# Editing an antibody against a MarR family regulator

The target was a MarR family winged helix-turn-helix transcriptional regulator from Pseudomonadota. Its site was a mostly helical surface, where leucines and a phenylalanine lay among charged side chains.

Target sequence: MPNQNRTPTRREVGQQLSFALYSAANRMARLHKPLLEPFGLTFPQYLVMLELFSAAPRAVGDLGTKLGMDTGTITPLLKRLELLGVATRTRDRTDERRVLVALSATGEALRHELWG

The binder was an antibody Fv, numbered here sequentially along each chain.

Starting sequences: VH: EVQLQESGPSLVKPSQTLSLTCSVTGDSDTRNVPSWIRKFPGNKLEYMGYIVIFDRTDYHPSLKSRISITRDTSKNQHYLQLSSVTTEDTATYYCANLELEYWGEGTLVTVSA VL: DIVLTQSPATLSVTPGDSVSLSCRASQSIGKDLHWYQQKSHESPRLLIKYASTLVSGIPSRFSGSGSGTDFTLSINSVETEDFGMYFCQQDEGLPFTFGGGTKLEIK

Folding the sequences together gives this model.
């Protein structure tokens, strides 16, 4: 353990901040677990749902950018949401290289459970 | 780590209803939506179905008339019922999460007079 | 139903050999193809998800490739613990289906 009686270096301060952010993120996920478990949702999937509640349809790339997730991270999350029947993915009629994500009727109903 | 465990009778008579329970324990950050799968003699795997949000179910078409999957989220338990069983329903039955990443140990159910 | 056809049905090899197992889908499933290992009296163990993503804790000698209809599981330098059944599984469409399996056995 570092000596707590000396001035920490710039690296040590950065490491302490990184740990604090990591710990806070983990705590937020744990606090949401009781809300999400009945629906089989993870905390990252919950964040995706919140973005879709805010604005849908959304391009997969835009969702990834907004949430700080690359394609390898967000694609499986969206697959889970489709399997749960709360989201759908369709190809953009104006640009076939883009995939749009929308809420299903079941996904819209979930808004009331997750907000409140 | 999430743990799943099947429980129920290992012997069922033809025409009766096969009933199994899946208990989910452990700290999982993700996956409390089990699926049911069975493995026949001869190593053939069959996805039977799942239950999800608002108790929506999706069942293998060949089982639709005989299968019921239900859950009690307060107990972290899921239940499989398969009615009107025949010897062709003899299999090892597994519960797993929706993505089939975590599996129970499986339970052999024999349908025999 | 989306049919997954695995070949060969049986592979007999000596430890240290490198092998490839094939899974072919009856229609395009994108990358929604997953690989499992099952040893006698054990539950299936997920090895590869989404065609090519190695699951945490699985040895790096396992790898997967393919998309659309043709998929391959590769094992570089087979170890004695690798013998058993290998299944592919798709979740692109309902009902979800499994391949018939490939048995990897010692020669």
């Amino acid at each position: 353990m570092p000596n707590q009686n000396r001035t920490p270096t710039r690296r040590e301060v950065g490491q302490q901040l990184s740990f604090a952010l990591y710990s806070a993120a983990n705590r937020m996920a744990r606090l949401h677990k009781p809300l999400l478990e009945p629906f089989g949702l993870t905390f990252p999937q919950y964040l995706v749902m919140l973005e879709l509640f805010s604005a849908a349809p959304r391009a997969v790339g835009d969702l990834g950018t907004k949430l700080g997730m690359d394609t390898g991270t967000i694609t499986p999350l969206l697959k889970r949401l489709e399997l749960l029947g709360v989201a759908t993915r369709t190809r953009d009629r104006t640009d076939e290289r883009r995939v749009l994500v929308a809420l299903s009727a079941t996904g819209e109903a979930l808004r009331h459970e997750l907000w409140g | 780590e999430v743990q799943l465990q099947e429980s129920g009778p290992s012997l069922v008579k033809p025409s009766q209803t096969l009933s199994l329970t899946c208990s989910v324990t452990g700290d999982s950050d993700t996956r409390n939506v089990p699926s049911w799968i069975r493995k026949f003699p001869g190593n053939k795997l069959e996805y039977m179905g799942y239950i999800v949000i608002f108790d929506r179910t999706d069942y293998h078409p060949s089982l639709k008339s005989r299968i019921s999957i239900t859950r009690d989220t307060s107990k972290n338990q899921h239940y499989l019922q398969l009615s009107s069983v025949t010897t062709e329903d003899t299999a090892t039955y597994y519960c797993a999460n929706l993505e089939l990443e975590y599996w129970g140990e499986g339970t052999l159910v024999t349908v025999s007079a | 139903d989306i049919v997954l056809t695995q070949s060969p049905a049986t592979l007999s090899v000596t430890p240290g050999d490198s092998v490839s197992l094939s899974c072919r889908a009856s229609q395009s499933i994108g990358k929604d193809l997953h690989w499992y290992q099952q040893k006698s009296h054990e539950s299936p163990r997920l090895l590869i998800k989404y065609a090519s993503t190695l699951v945490s804790g699985i040895p790096s000698r396992f790898s997967g490739s393919g998309s659309g209809t043709d998929f391959t599981l590769s094992i570089n330098s087979v170890e004695t613990e690798d013998f058993g059944m290998y299944f592919c599984q798709q979740d692109e469409g309902l009902p979800f289906t499994f391949g018939g399996g490939t048995k990897l056995e010692i020669k």

Every structure and binding effect I describe came from computation, not from laboratory measurement. At the start, the heavy-chain loops covered target F39, L83, L84 and L110, while the light-chain loops gathered around target K79. Each trial edited the best design so far, which I call the reference.

## Trial 1: heavy-chain V33H, light-chain D32N and E92D

Heavy-chain V33, in CDR-H1, rested against target G40 and L84. Light-chain D32, in CDR-L1, formed a salt bridge with target K79, which light-chain E92, in CDR-L3, only grazed. Under these edits, predicted affinity went down sharply. The binder could not be placed reliably, so the loss of an acid beside K79 was only a possible cause.

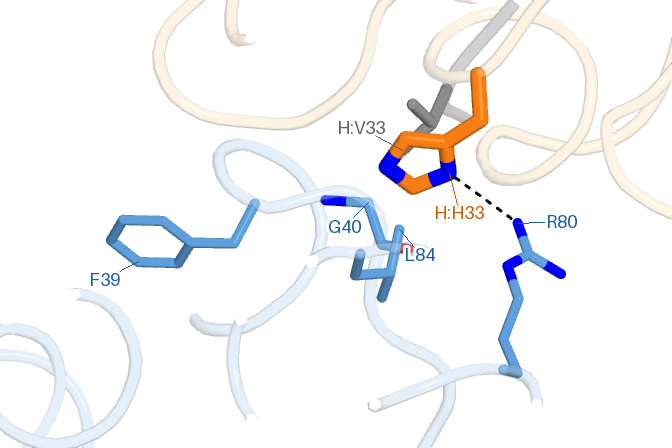
Heavy-chain V33H is shown with the old side chain gray, the new one orange, and target F39, G40, R80 and L84 blue. In every panel, a dashed line is a polar contact in that particular model; the description keeps to bonds found in a majority of the models.

## Trial 2: heavy-chain S28E and I53Y

Heavy-chain S28, in CDR-H1, brushed target K33 and E37, while heavy-chain I53, in CDR-H2, nestled against target F39, L84 and L110. The pair seemed to diminish predicted affinity. No dependable complex emerged, though a tyrosine hydroxyl may have suited that greasy patch poorly.

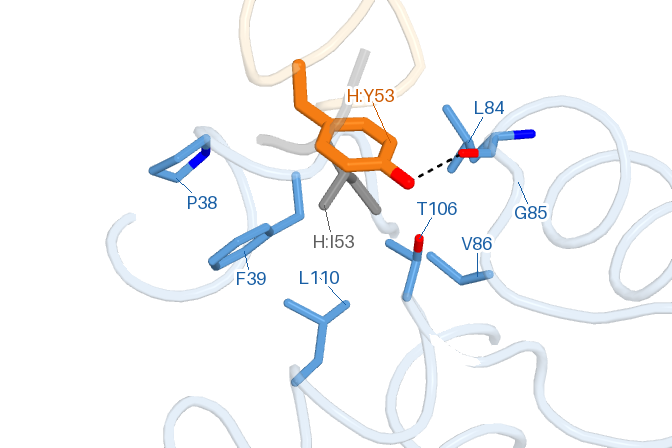
Heavy-chain I53Y is shown with target F39, L84, V86 and L110.

## Trial 3: light-chain G93P

Light-chain G93, in CDR-L3, had no lasting contact with the target. There was reason to expect that G93P made binding neither stronger nor weaker, and it was not kept. Proline also stayed clear of the target, so the loop apparently tolerated stiffening. Among other shifts, light-chain E92 gained a salt bridge to target K79, while light-chain Y50 lost touch with that lysine.

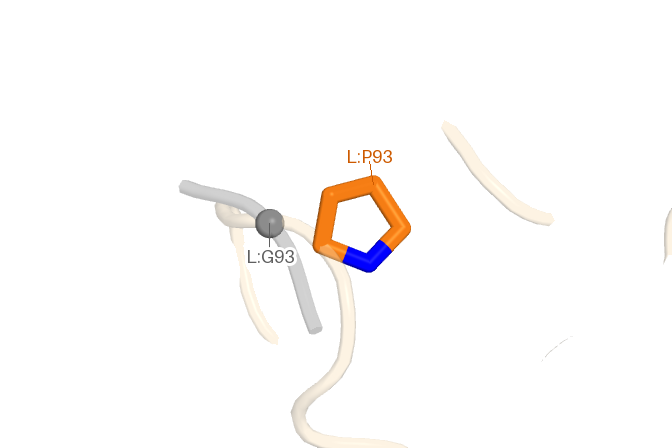
Light-chain G93P is shown with no target residue close enough to draw.

## Trial 4: heavy-chain N32G and F54R, light-chain T53N

Heavy-chain N32 skimmed target E37, G40 and R80, and heavy-chain F54, in CDR-H2, lay against target T106, A109, L110 and E113. Light-chain T53 made no persistent contact. Once these edits were introduced, the modelled interaction weakened greatly. Without a trustworthy structure, I could not separate the loss of the ring from the other changes.

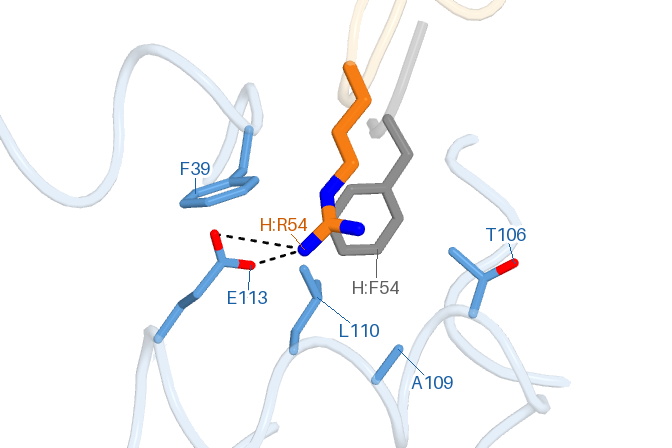
Heavy-chain F54R is shown with target T106, A109, L110 and E113.

## Trial 5: heavy-chain S28I, L98R and E99R

Heavy-chain S28 lightly touched target K33 and E37. In CDR-H3, heavy-chain L98 leaned on target R80, L83 and L84, and heavy-chain E99 formed a salt bridge with R80. I called this set a heavy loser for predicted binding. Its placement was uncertain, but arginines beside the target's own arginine would probably have been repelled.

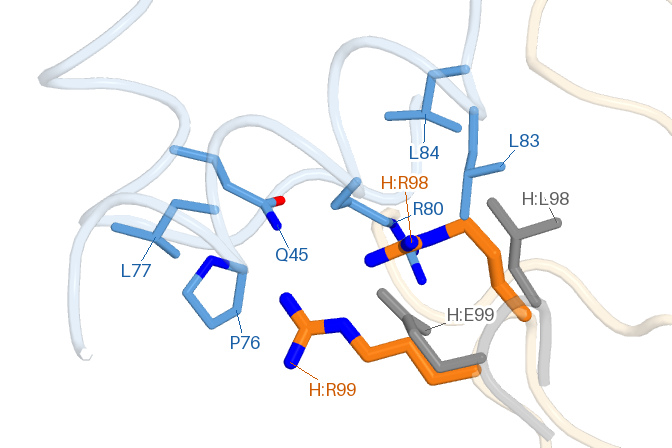
Heavy-chain L98R and E99R are laid onto the reference's pose, with target R80, L83 and L84.

## Trial 6: heavy-chain D27S, Y50I and I53L

Heavy-chain D27 paired with target K33, heavy-chain Y50 hydrogen-bonded to the backbone of target L83, and heavy-chain I53 touched target F39, L84 and L110. Under these edits, computed affinity fell steeply. No reliable arrangement was found. Removing both a charge and a hydrogen-bonding group could have been responsible.

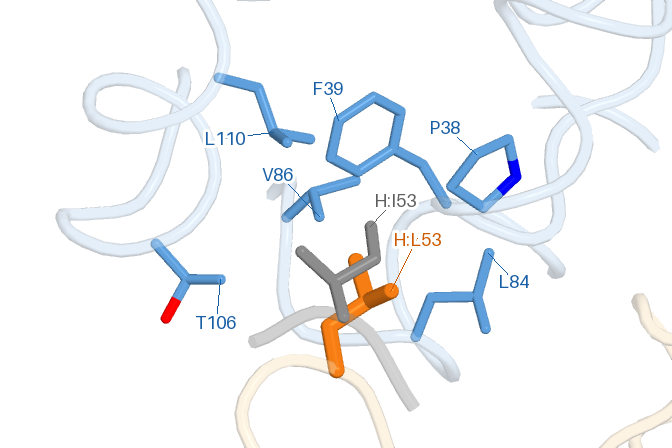
Heavy-chain I53L is shown with target F39, L84, V86 and L110.

## Trial 7: heavy-chain F54S and L98F

Heavy-chain F54 covered the target surface around L110, and heavy-chain L98 met target R80, L83 and L84. These edits seemed to diminish predicted affinity severely. The geometry was unresolved; serine may have been too short to reach the target, or phenylalanine too bulky for the leucine's place.

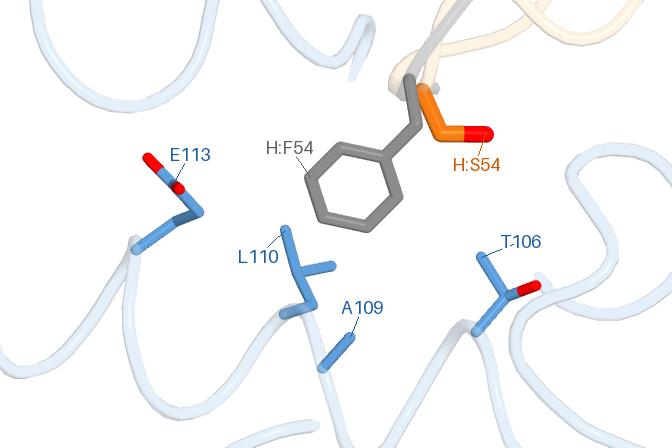
Heavy-chain F54S is laid onto the reference's pose, with target T106, A109, L110 and E113.

## Trial 8: heavy-chain I53F and F54R

The reference was still the starting design, with heavy-chain I53 and F54 spanning the target from F39 across to E113. There was reason to expect that this pair made binding stronger, and it became the reference.

Heavy-chain F53 kept the isoleucine's partners and added target V86 and T106, while heavy-chain R54 formed a salt bridge with target E113. Heavy-chain V33 and light-chain Y50 lost some packing. My inference was that the ring filled the hydrophobic patch while arginine matched its acidic rim. F54R had also appeared in trial 4, so its companions evidently mattered.

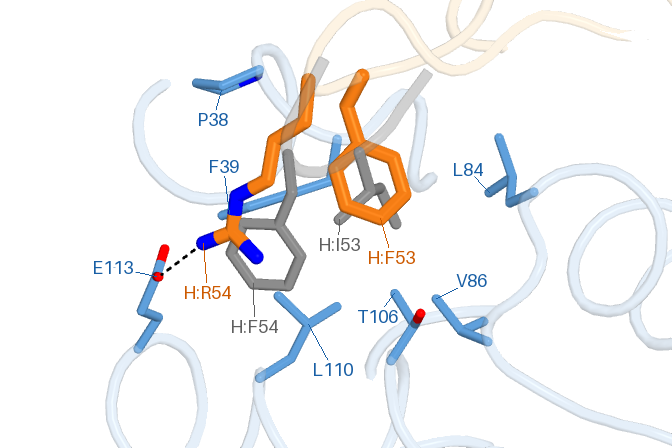
Heavy-chain I53F and F54R are shown with target F39, V86, L110 and E113.

## Trial 9: heavy-chain P34L

Heavy-chain P34, in CDR-H1, had no sustained contact with the target. Once P34L was introduced, the predicted interaction strengthened, and the edit was carried forward. Leucine made no such contact either, but heavy-chain V33 regained target G40, heavy-chain Y50 settled against target L83, and light-chain Y50 returned to target K79. Replacing the constrained proline perhaps helped other residues seat themselves.

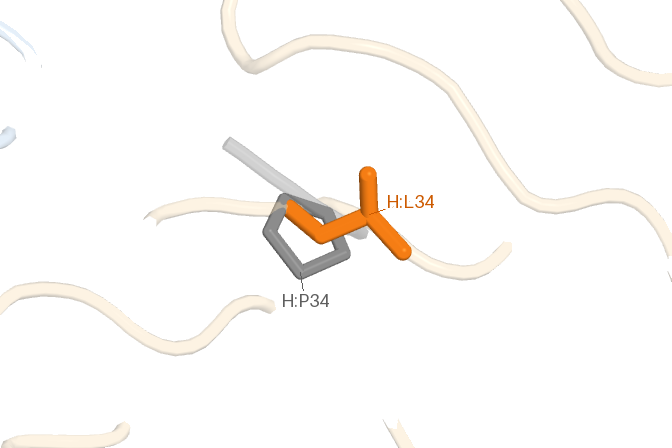
Heavy-chain P34L is shown with no target residue near enough to draw.

## Trial 10: heavy-chain Y50N and E99G, light-chain Y50P

Heavy-chain Y50 held target L83, heavy-chain E99 paired with target R80, and light-chain Y50, in CDR-L2, lay over target P76 and K79. I judged the combination a major loser for modelled binding. It gave no credible complex, plausibly because the aromatic surfaces and the acid disappeared together.

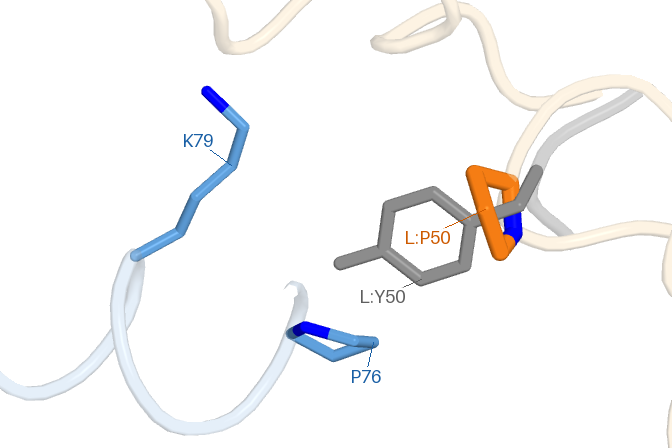
Light-chain Y50P is shown with target P76 and K79.

## Trial 11: heavy-chain F53I and R54Y

Heavy-chain F53 contacted target F39, L84, V86, T106 and L110, and heavy-chain R54 bridged to target E113. Under these edits, predicted affinity went down. Isoleucine retained only F39, while tyrosine touched F39, T106 and L110. The new ring apparently could not make up for the lost salt bridge and the reduced packing next door.

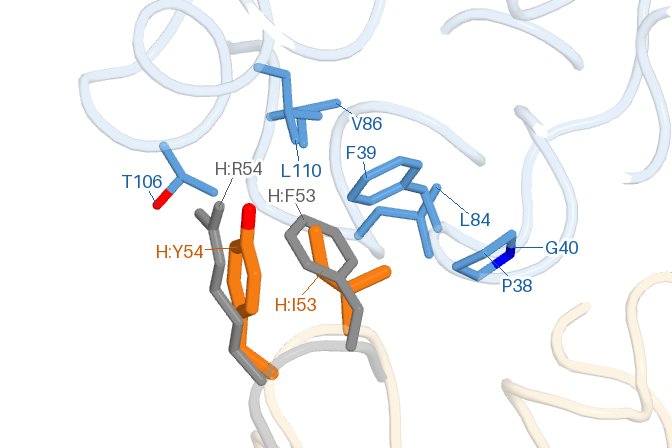
Heavy-chain F53I and R54Y are shown with target F39, L84, T106 and L110.

## Trial 12: heavy-chain D29K, light-chain D91Y

Heavy-chain D29, in CDR-H1, touched target T42. Light-chain D91, in CDR-L3, held target K79 through packing, a salt bridge and a backbone hydrogen bond. The edits seemed to diminish computed affinity greatly.

Tyrosine kept the hydrogen bond and lay against target K79 and L83, but lost the salt bridge. The new lysine met target G40 and made a backbone hydrogen bond with target R80, while heavy-chain D27 lost its bridge to target K33. Making the binder more positive near K79 and R80 probably outweighed the added contacts.

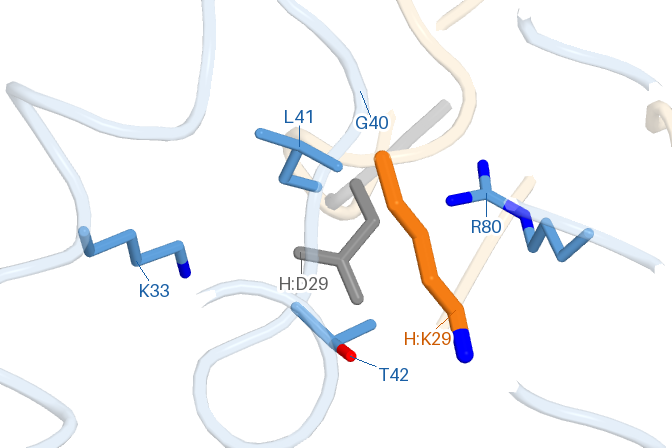
Heavy-chain D29K is shown with target K33, G40, T42 and R80.

## Trial 13: heavy-chain D27Y, F53I and L98D

Heavy-chain D27 paired with target K33, heavy-chain F53 filled the patch around target F39, and heavy-chain L98 rested on target R80 and L83. There was reason to expect that these edits made binding much weaker. The new contacts could not be trusted, but I suspected the combined loss of a salt bridge and hydrophobic bulk.

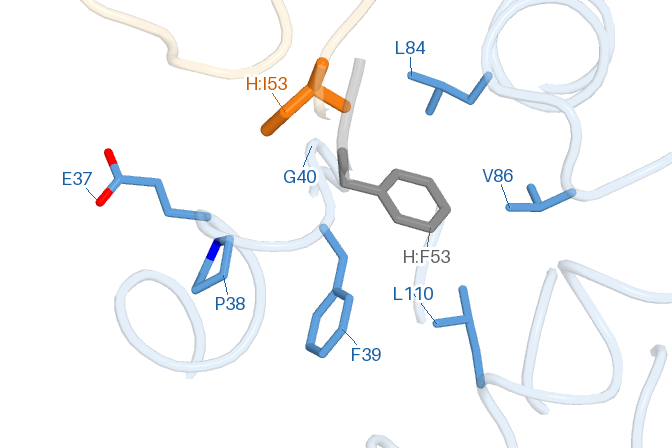
Heavy-chain F53I is shown with target F39, L84, V86 and L110.

## Trial 14: heavy-chain V33H, light-chain E92D and G93P

Heavy-chain V33 touched target G40, light-chain E92 grazed target K79, and light-chain G93 had no regular partner. Once these edits were introduced, the modelled interaction strengthened, and all three entered the reference.

Histidine hydrogen-bonded to the backbone of target F39 and G40 and pressed against G40 and L84. Aspartate bridged to target K79 and R89, despite the nearby negative charge of target E82. Proline remained out of contact, and losses elsewhere included the heavy-chain D27 salt bridge. The new polar contacts offered a likely explanation. V33H and E92D had also appeared in trial 1, which cast suspicion on light-chain D32N there, although the reference had since changed.

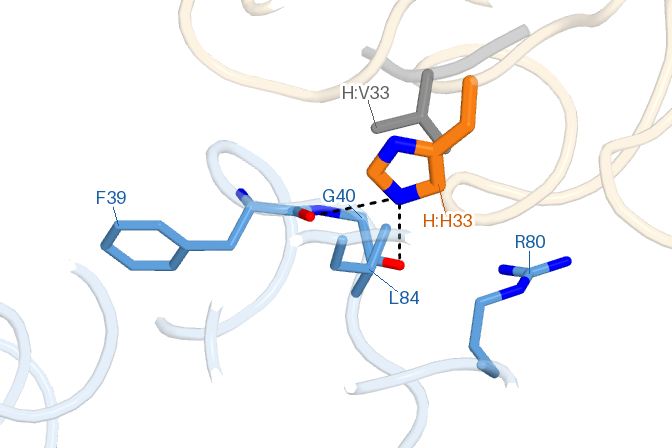
Heavy-chain V33H is shown with target F39, G40, R80 and L84.

## Trial 15: heavy-chain R54F

Heavy-chain R54 formed a salt bridge with target E113. I called the return to phenylalanine a loser for predicted binding. The ring found target F39 and L110 but could not pair with the glutamate. This lone edit suggested that, beside heavy-chain F53, charge pairing was worth more than extra hydrophobic contact.

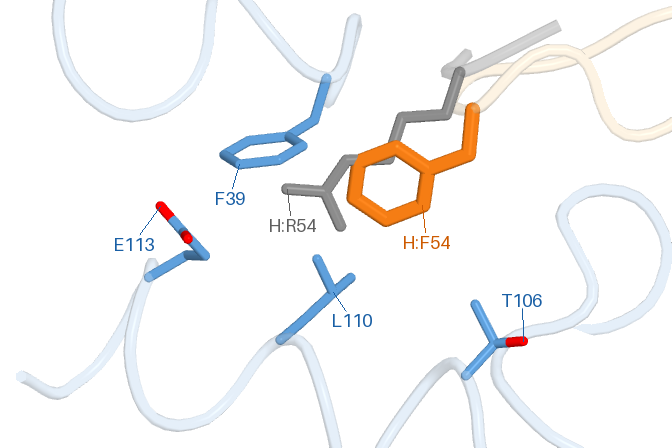
Heavy-chain R54F is shown with target F39, T106, L110 and E113.

## Trial 16: heavy-chain Y50F and L98P

Heavy-chain Y50 lay against target L83 and hydrogen-bonded to its backbone, while heavy-chain L98 touched target R80 and L83. Under these edits, computed affinity dropped. Phenylalanine kept the packing without the hydrogen bond, and proline reached only R80. Heavy-chain H33 and R56 and light-chain D92 also lost polar contacts, suggesting that a looser hold on L83 disturbed the wider interface.

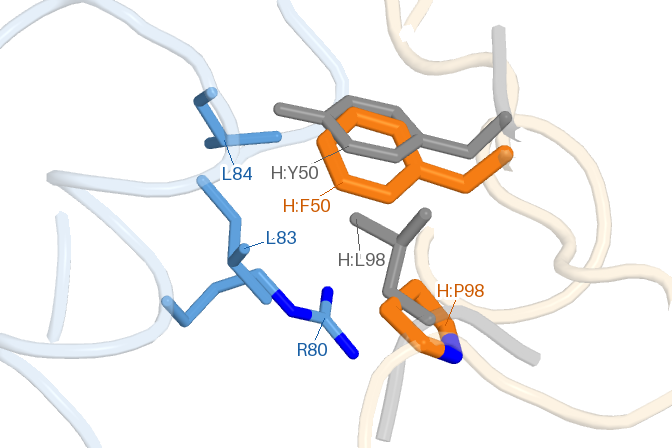
Heavy-chain Y50F and L98P are shown with target R80, L83 and L84.

## The resulting design and the target's preferences

The best design came from trial 14 and was predicted to bind far better than the start. It carried heavy-chain V33H, P34L, I53F and F54R, with light-chain E92D and G93P.

Final sequences: VH: EVQLQESGPSLVKPSQTLSLTCSVTGDSDTRNHLSWIRKFPGNKLEYMGYIVFRDRTDYHPSLKSRISITRDTSKNQHYLQLSSVTTEDTATYYCANLELEYWGEGTLVTVSA VL: DIVLTQSPATLSVTPGDSVSLSCRASQSIGKDLHWYQQKSHESPRLLIKYASTLVSGIPSRFSGSGSGTDFTLSINSVETEDFGMYFCQQDDPLPFTFGGGTKLEIK

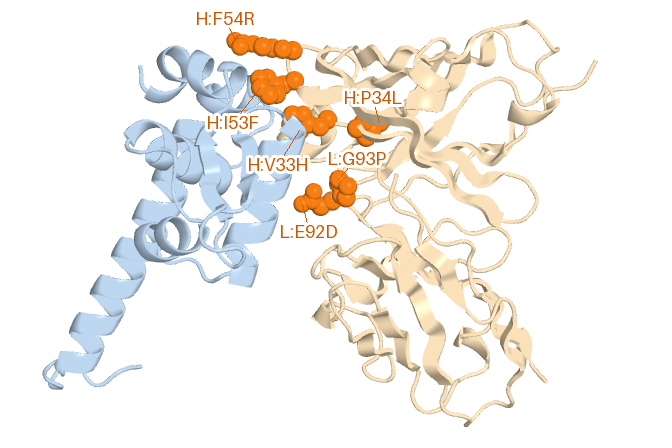
The whole final complex is shown with the target pale blue, the binder pale orange, and side chains that differ from the start as orange spheres.

The predictions favored a hydrophobic center with matched charges around it. In the center, that meant phenylalanine at heavy-chain 53 against target F39, V86 and L110, with heavy-chain V52 and L98 and light-chain F96 covering target L83 and L84. Heavy-chain H33, Y50 and R56 supplied side chains able to hydrogen-bond to the target's backbone, and leucine at heavy-chain 34 seemed to help indirectly.

Around that center, the predictions favored arginine at heavy-chain 54 for target E113, acids at light-chain 32, 91 and 92 for target K79, and acids at heavy-chain 29 and 99 for target R80.

Most warnings came from combined edits, so they applied less firmly to any one position. Still, the predictions argued against removing those acids, putting positive charge near target K79 and R80, shrinking heavy-chain F53, or giving up heavy-chain Y50 and L98.